Reading the interface between an antibody and a LuxR-type domain

The starting design is an antibody Fv that rests loops from both chains, VH and VL, against the helices and connecting loops of its target, an HTH luxR-type domain-containing protein from Actinomycetes.

Starting design: VH: QVQLVESGAEVKKPGSSVKVSCKASGGTFNRIAISWVRQAPGRGLEWMGRFLLIFDTANYAQNFPGRVTITADKSTSTVYMELRSLTSDDTAVYYCARGGGGSKLNVWGQGTMVTVSS VL: AIRMTQSPSTLSASVGDRVTITCRASQTVDDMLAWYQQKPGKAPKLLIYDADSLQSGVPSRFSGSGSGTEFTLTISSLQPDDFATYYCQQNGDYPPFTFGQGTRLEIK

Target: MRPRHHDPLARLTPREREVLESMAQGLTNQAIAAALTVSERAVEKHIGNIFTKLDLPPSDTHHRRVSAVLRLKG

Computed backbone of the complex, before any changes:
Amino acid sequence: MRPRHHDPLARLTPREREVLESMAQGLTNQAIAAALTVSERAVEKHIGNIFTKLDLPPSDTHHRRVSAVLRLKG
Amino acid sequence: QVQLVESGAEVKKPGSSVKVSCKASGGTFNRIAISWVRQAPGRGLEWMGRFLLIFDTANYAQNFPGRVTITADKSTSTVYMELRSLTSDDTAVYYCARGGGGSKLNVWGQGTMVTVSS
Amino acid sequence: AIRMTQSPSTLSASVGDRVTITCRASQTVDDMLAWYQQKPGKAPKLLIYDADSLQSGVPSRFSGSGSGTEFTLTISSLQPDDFATYYCQQNGDYPPFTFGQGTRLEIK
């Protein structure tokens, strides 16, 4: 881990990281909730936090969910 | 119907290891989480760890440092919990449990009694 | 790890009573809280999940409430089958997913 966090993925909590990795497998929010044993509301909250931490504002040209997954895959 | 069936009771000596199995049936296996929870006689429930089948990874409670390994065999739909370096304090019933959506463990195995004695 | 504290540790009540059990978390767990009933020699049985959602097949006299750090389980009219030990469990942001120490509900 570098002394300064220029990597926005480093800002994610372990749960947010699990949610993002589940999104990268193409799972729906319902499937993520089942796989991680959490509510769909919790999944939606974590996804919102992921967007904020990755600096992915609402956009009419890009899908934030896809952008987040691309950030994970590098 | 989703069911979890655990292996039979065991009597172990201090310093040895035990490996308890948990066979799942009646549902999809590859995208579930299996948790292990133990209960010493007359005591409460203690979360030990879980295995996430989606990632093939486990998480462990900090109070079992290096003593617990949880693994899975997808070909037999079975999750295993191994507890090493046993002491008499490890005498307990060991449960496996799974959830679905929501913060819940809605299916439980019948429990495996592990007795650690000289 | 998030500590879960239940109160009371033991509760004596009569059939027909309204009973409440509380569970306090050492930090917020949002609504990610479950309640279980356990009878001697048996595996725990899920009653309530996500703080206030009733599990299928559980009688409607059971209800849950709360969010954040304070949660309650209520039995509106106690039945003979309800004498058991009750546990809360948090399934918050990340493991360990700890249980409360339990509340033993006894017949008065």
């Amino acid at each position: 881990m570098r002394p300064r966090h220029h990597d926005p993925l480093a800002r994610l909590t372990p749960r947010e990281r699990e949610v993002l990795e589940s999104m990268a497998q193409g799972l729906t929010n319902q499937a993520i909730a089942a796989a991680l044993t959490v509510s769909e509301r919790a999944v939606e909250k974590h996804i919102g936090n992921i967007f904020t931490k990755l600096d992915l504002p609402p956009s009419d040209t890009h899908h934030r969910r896809v952008s987040a997954v691309l950030r994970l895959k590098g | 119907q989703v069911q979890l069936v655990e292996s039979g009771a065991e009597v172990k000596k201090p310093g040895s290891s035990v490996k308890v199995s948990c066979k799942a049936s009646g549902g999809t296996f590859n995208r579930i989480a299996i948790s292990w929870v133990r209960q010493a006689p007359g005591r409460g429930l203690e979360w030990m760890g879980r295995f996430l089948l989606i990632f093939d990874t486990a998480n462990y409670a900090q109070n079992f440092p290096g003593r617990v390994t949880i693994t899975a065999d997808k070909s037999t739909s079975t999750v295993y919990m191994e507890l090493r370096s046993l002491t008499s304090d490890d005498t307990a019933v060991y449960y496996c449990a799974r959830g679905g959506g929501g913060s819940k463990l809605n299916v439980w195995g019948q429990g495996t009694m592990v007795t650690v004695s000289s | 790890a998030i500590r879960m504290t239940q109160s009371p540790s033991t509760l004596s009540a009569s059939v027909g009573d309204r009973v409440t059990i509380t569970c306090r978390a050492s930090q917020t767990v949002d609504d990610m809280l479950a309640w279980y009933q356990q009878k001697p020699g048996k595996a725990p049985k899920l009653l309530i999940y996500d703080a206030d959602s009733l599990q299928s097949g559980v009688p409607s006299r059971f209800s849950g409430s709360g969010s954040g750090t304070e949660f309650t389980l209520t039995i509106s009219s106690l039945q003979p089958d309800d004498f058991a030990t009750y546990y809360c469990q948090q399934n918050g942001d990340y493991p360990p997913f700890t249980f409360g120490q339990g509340t033993r509900l006894e017949i008065k």

All structures and binding outcomes here are computed, not measured. Numbering is sequential along each chain, and residues without VH or VL belong to the target.

VH Leu52, VH Ile54 and VH Phe55 cover a patch that includes Glu21, Leu27, Ala35 and Leu36. VH Arg50 forms a salt bridge with Glu18, and VL Asp30 another with Lys45. The third VL loop hydrogen-bonds to Arg15 through its backbone.

Would the antibody bind better or worse after swapping VL Asp50 to Glu and VL Tyr94 to Glu? The aspartate grazes Ser39, and the tyrosine lies against Pro14 and Glu18. Worse, the prediction says. VL Glu50 reaches Ser39, but VL Glu94 only skims Thr13 and Arg15. Losing the ring's packing may be the cost, though the swaps cannot be judged separately.

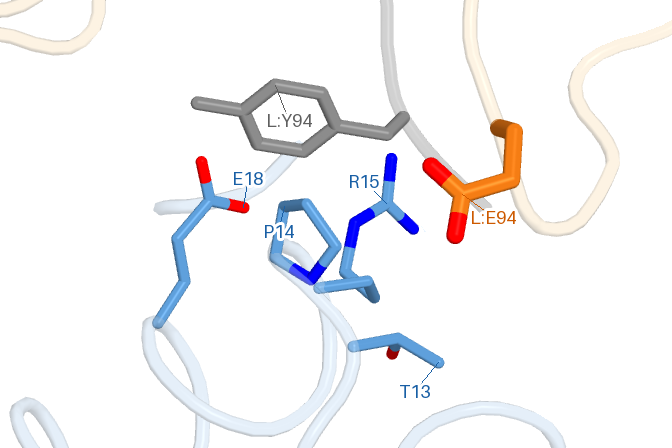
VL Tyr94 to Glu beside Thr13, Pro14, Arg15 and Glu18, with the old side chain gray, the new one orange and target residues blue. Each close-up shows one of several predicted models, with close polar atoms joined by dashes; the text goes by what most predictions agree on, which may be fewer bonds.

With VL Phe97, at the fringe of Arg15, changed to Leu, would the antibody hold on more firmly? No, its predicted hold is about as firm, and the starting design remains the current lead. The leucine brushes Thr37, while hydrogen bonds to Arg15 shift from VL Gly92 and VL Asp93 to VL Asn91. The gains and losses seem to cancel.

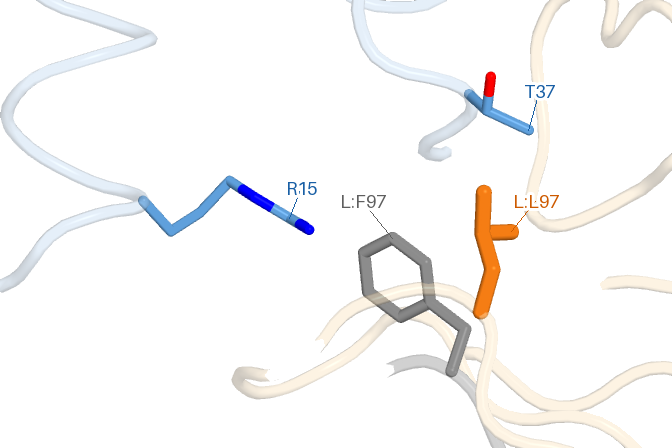
VL Phe97 to Leu, with the target's Arg15 and Thr37.

Is binding enhanced by swapping VH Lys104, which just reaches Thr37, to Gly? Yes, predicted binding is enhanced, and this design becomes the current lead. The glycine itself makes little contact, but VL Asn91 gains hydrogen bonds to Arg15, and VL Asp93 now bonds to that residue's backbone. Removing a long, charged side chain may let neighbouring loops settle, despite some packing lost elsewhere.

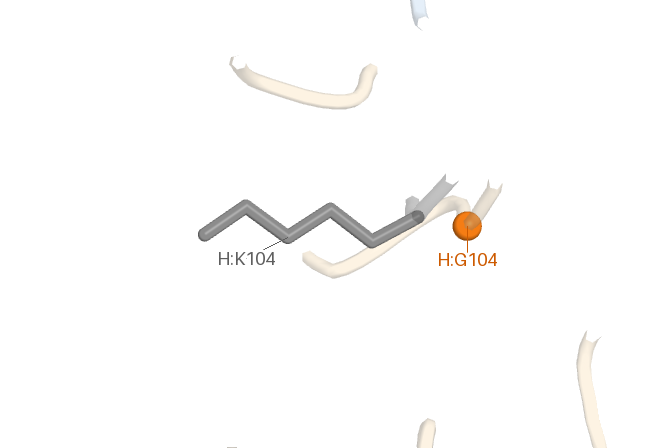
VH Lys104 to Gly, with no target residue near enough to draw.

How well does the antibody bind once VL Asp50, lightly touching Ser39 and Arg41, is swapped to His? Much less well than the current lead, by prediction. The histidine presses against Ser39, and the other contacts persist. The likely cost is the loss of a negative charge near Arg41, or a ring too bulky for the site.

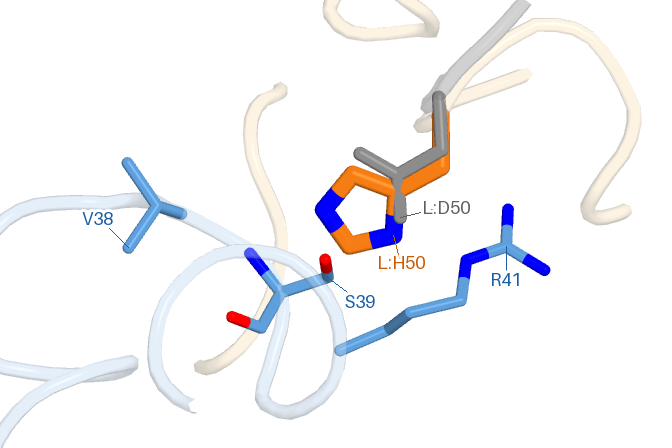
VL Asp50 to His, with the target's Val38, Ser39 and Arg41.

Is VH Leu52 to Phe an upgrade over the current lead? The leucine sits loosely by Glu18, Ala35 and Leu36. No, it is a large predicted downgrade. The ring lies against Glu18 and Leu36, but VH Ile54 loses its backbone hydrogen bond to Gln25. Extra bulk may push this loop out of place.

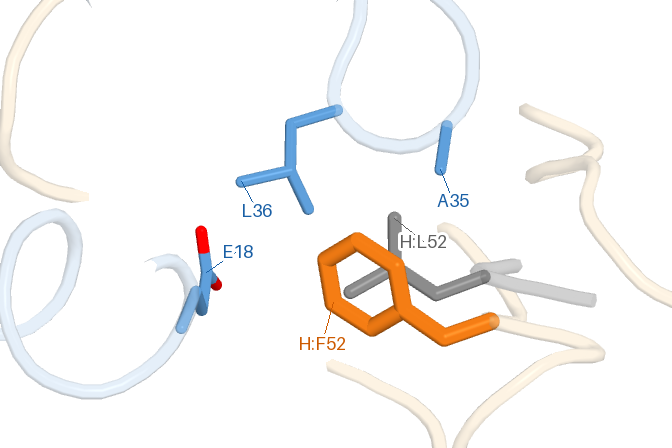
VH Leu52 to Phe, with the target's Glu18, Ala35 and Leu36.

Is pairing VH Arg50 to Phe with VL Asn91 to Ala beneficial, detrimental or neutral? The arginine bridges to Glu18, and the asparagine hydrogen-bonds to Arg15 and the Thr37 backbone. The pair is predicted to be strongly detrimental. The antibody cannot be placed reliably on the target, so its new contacts are unknown. Stripping two polar anchors at once is a plausible cause.

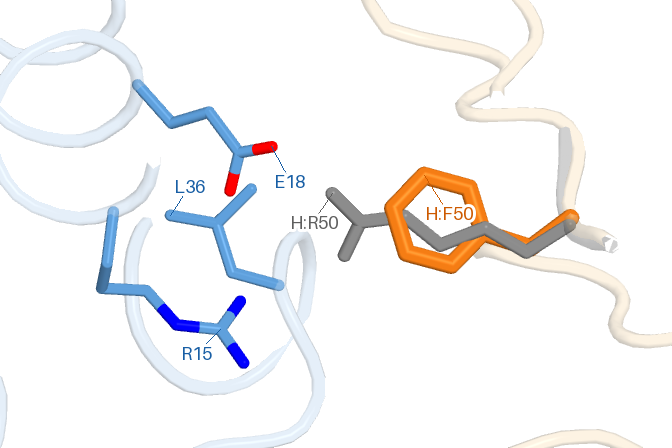
VH Arg50 to Phe, overlaid on the earlier design's pose, with the target's Arg15, Glu18 and Leu36.

Would binding be better or worse after VH Asn59 to Tyr and VL Asp30 to Ile? The asparagine grazes Glu18, and the aspartate pairs with Lys45. Far worse, as modelled. VH Tyr59 finds no lasting partner, VL Ile30 leans on Lys45, and backbone hydrogen bonds to Arg15, Gln25 and Val38 disappear. Isoleucine cannot balance lysine's charge, which may explain part of the decline.

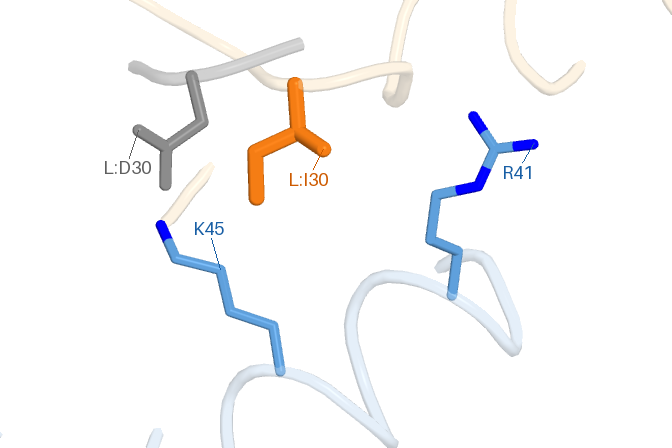
VL Asp30 to Ile, with the target's Arg41 and Lys45.

Would swapping VH Arg31 to Tyr and VL Asp31 to Gly give a firmer hold? The arginine skims Leu27, Ala34 and Ala35, while the aspartate has a salt bridge with Arg41. Yes, the predicted hold is firmer, and both swaps join the current lead. VH Tyr31 rests on Leu27 and bonds backbone to backbone with Ala35. VL Gly31 makes no stable contact, but VL Asp52 takes over the bridge to Arg41, VL Asp50 hydrogen-bonds to Ser39, and VL Met32 meets Ala42. A ring probably suits the nonpolar Leu27 better than a charge does, though either swap could drive the gain.

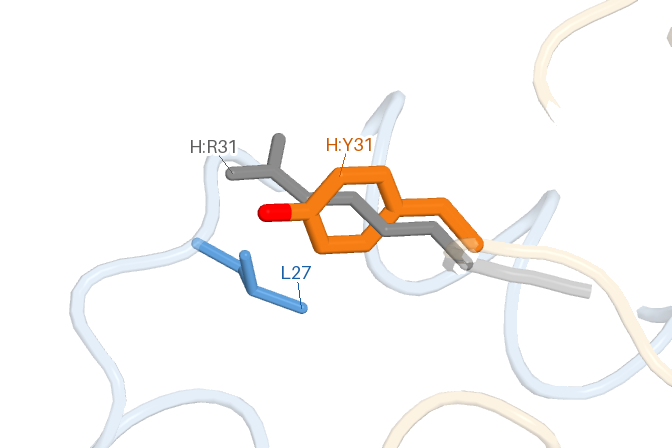
VH Arg31 to Tyr, with the target's Leu27.

Is binding enhanced by VH Ile54 to Val together with VH Gly102 to Ala? The isoleucine covers Gln25, Leu27 and Ala35, and the glycine brushes Val38 and Ser39. Yes, computed binding improves, and both swaps are carried forward. VH Val54 keeps only the packing with Ala35, VH Ala102 touches the target lightly, and VL Asn91 loses its side-chain hydrogen bonds. These contacts do not explain the gain.

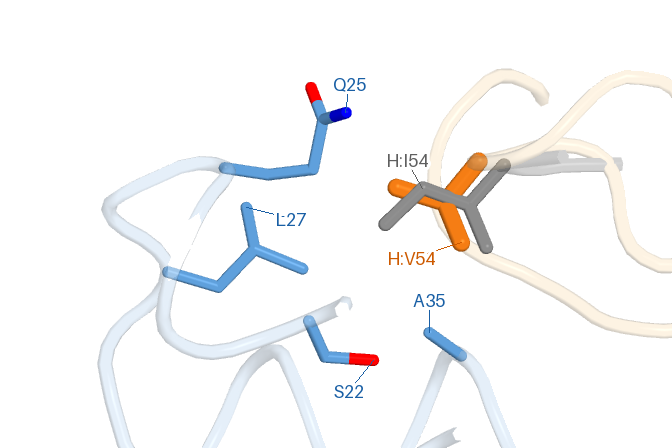
VH Ile54 to Val, with the target's Ser22, Gln25, Leu27 and Ala35.

After VH Val54 to Ile and VH Ser103 to Glu, how well does the design bind? The valine rests on Ala35, while the serine sits against Val38 and hydrogen-bonds to both the backbone and side chain of Ser39. It is expected to bind much less well. VH Ile54 regains Gln25 and Leu27, but VH Tyr31 loses its bond to Ala35. VH Glu103 lies along Val38 and Ser39 without the serine's hydrogen bonds. Either loss could matter.

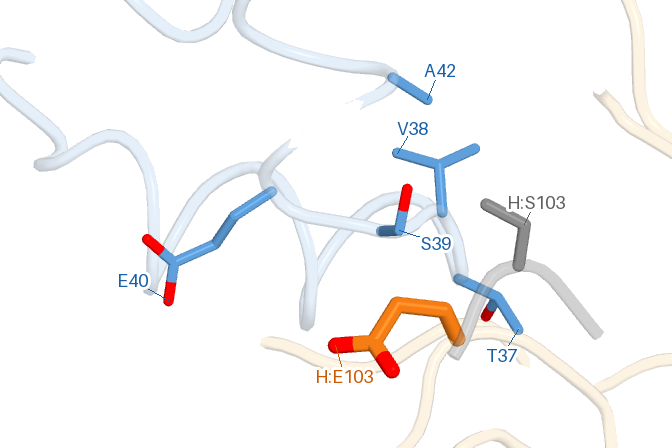
VH Ser103 to Glu, with the target's Thr37, Val38, Ser39, Glu40 and Ala42.

Is VH Val54 to Ile with VL Met32 to Asp an upgrade? The valine contacts Ala35, and the methionine lies across Val38 and Ala42. No, it is a predicted downgrade. VH Ile54 adds contacts with Gln25 and Leu27, and again the bond from VH Tyr31 to Ala35 goes. VL Asp32 hardly reaches Ala42 and Lys45, and VH Ser103 loses part of its grip. A short, charged side chain is probably a poor cover for this nonpolar patch, though its effect is not isolated.

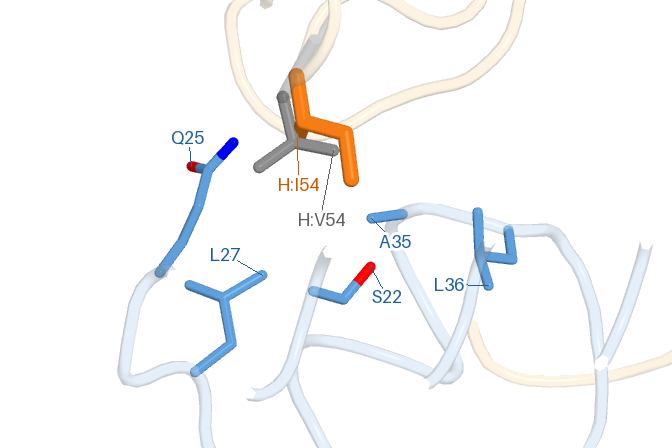
VH Val54 to Ile, with the target's Ser22, Gln25, Leu27, Ala35 and Leu36.

Are VH Arg50 to Asp and VH Ser103 to Lys, taken together, beneficial, detrimental or neutral? The arginine pairs with Glu18 close to the like-charged Arg15, and the serine holds Val38 and Ser39. Strongly detrimental, in the prediction. VH Asp50 has no consistent contact, VH Lys103 only grazes Val38, and two VL backbone bonds to Arg15 vanish. Any relief of repulsion near Arg15 appears outweighed by the lost salt bridge and hydrogen bonds.

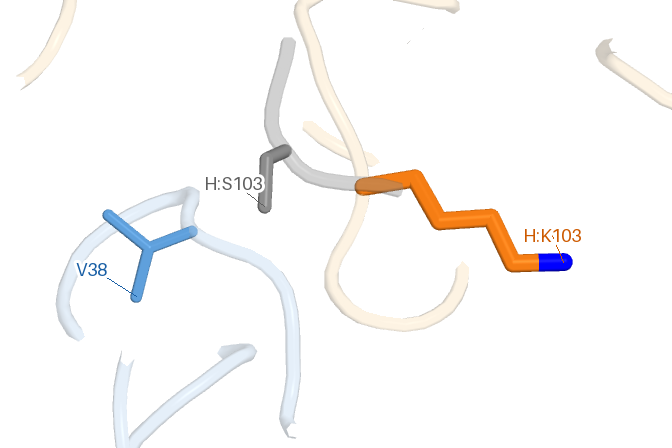
VH Ser103 to Lys beside the target's Val38, with the earlier binder overlaid on the new pose.

Would the antibody bind better or worse after VH Phe55 to Ala and VL Asn91 to Ser? The ring lies on Glu21 and Ser22, and the asparagine's backbone bonds to Arg15. Far worse, by prediction. No trustworthy pose emerges from which to read new contacts. Alanine presumably leaves bare the helix surface that the ring covers, but the VL swap may also contribute.

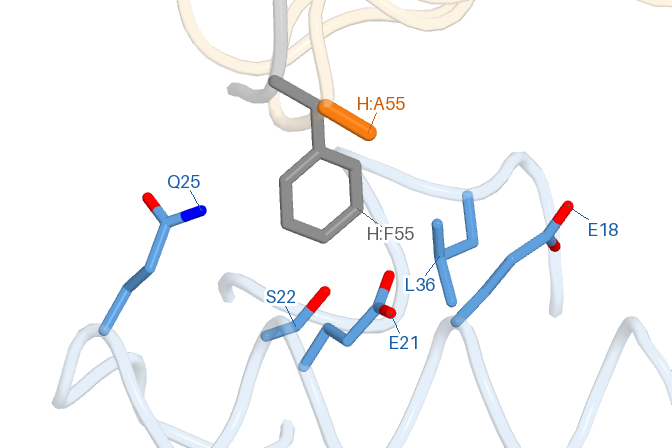
VH Phe55 to Ala, with the target's Glu18, Glu21, Ser22, Gln25 and Leu36.

With VH Tyr31 to Ala and VL Tyr94 to Asn, would the antibody hold on more firmly? The first ring covers Leu27, and the second Thr13 and Pro14. No, the modelled hold is much less firm. VH Ala31 keeps the backbone bond to Ala35 but loses Leu27. VL Asn94 retains only Pro14, and VL Asp93 loses its hydrogen bond to Thr13. Smaller side chains probably bury too little surface at one or both sites.

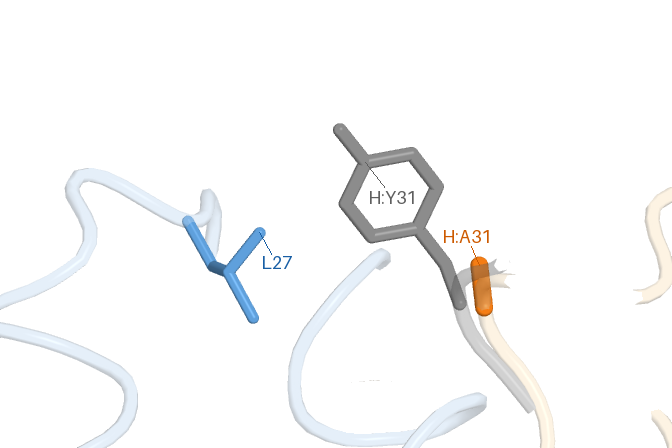
VH Tyr31 to Ala, with the target's Leu27.

Is binding enhanced by VH Ser103 to Glu alone, replacing the serine that engages Val38 and Ser39? No, predicted binding is sharply diminished. The glutamate merely brushes Thr37, both of the serine's bonds to Ser39 are gone, and VL Ser53 loses its hydrogen bond to Arg41. This swap could therefore account for the earlier decline alongside VH Ile54. Neither glutamate nor lysine reproduces the serine's bonds, suggesting a site suited to a small hydroxyl side chain.

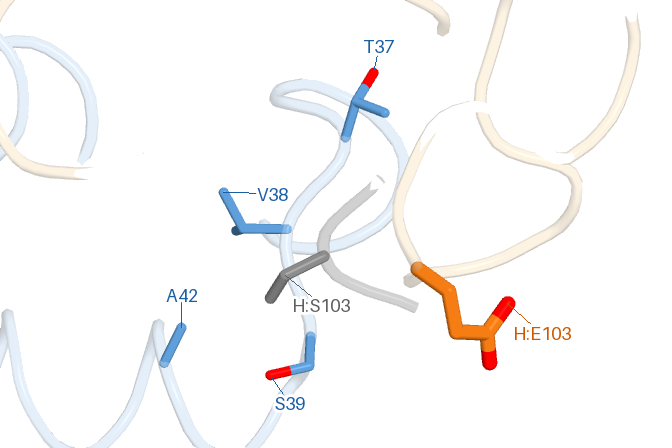
VH Ser103 to Glu, with the target's Thr37, Val38, Ser39 and Ala42.

The best design overall carries VH Arg31 to Tyr, VH Ile54 to Val, VH Gly102 to Ala, VH Lys104 to Gly and VL Asp31 to Gly. It is predicted to bind far better than the starting design, and its interface is modelled with confidence.

Final design: VH: QVQLVESGAEVKKPGSSVKVSCKASGGTFNYIAISWVRQAPGRGLEWMGRFLLVFDTANYAQNFPGRVTITADKSTSTVYMELRSLTSDDTAVYYCARGGGASGLNVWGQGTMVTVSS VL: AIRMTQSPSTLSASVGDRVTITCRASQTVDGMLAWYQQKPGKAPKLLIYDADSLQSGVPSRFSGSGSGTEFTLTISSLQPDDFATYYCQQNGDYPPFTFGQGTRLEIK

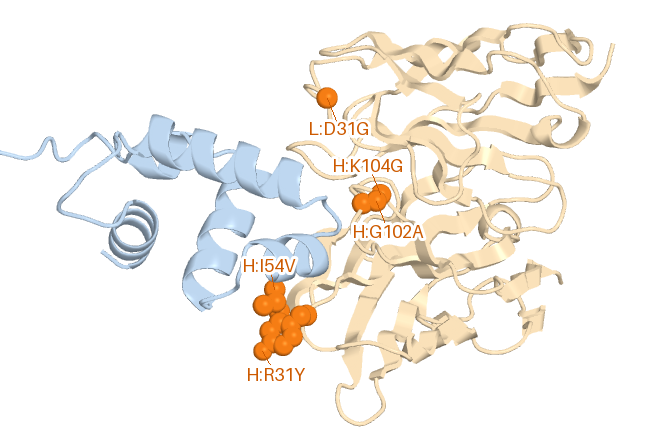
The whole final complex, with the target pale blue, the binder pale orange and side chains that differ from the start as orange spheres.

Against this target, the predictions favor complementary charges: VH Arg50 facing Glu18, VL Asp30 facing Lys45 and VL Asp52 facing Arg41. They favor rings at VH Tyr31 over Leu27, VH Phe55 over Glu21 and Ser22, and VL Tyr94 over Thr13 and Pro14, with nonpolar VL Met32 covering Val38 and Ala42. Arg15 is held largely by the backbone of the third VL loop. These preferences rest on modelled contacts and paired swaps, so each position's share is uncertain.

Single swaps give the clearest guidance. The predictions favor short polar partners for Ser39, namely VH Ser103 and VL Asp50, along with leucine over phenylalanine at VH position 52 and glycine over lysine at VH position 104. They weigh against bulkier side chains at these sites, and against designs that strip away the contacting rings or break a salt bridge without replacing it.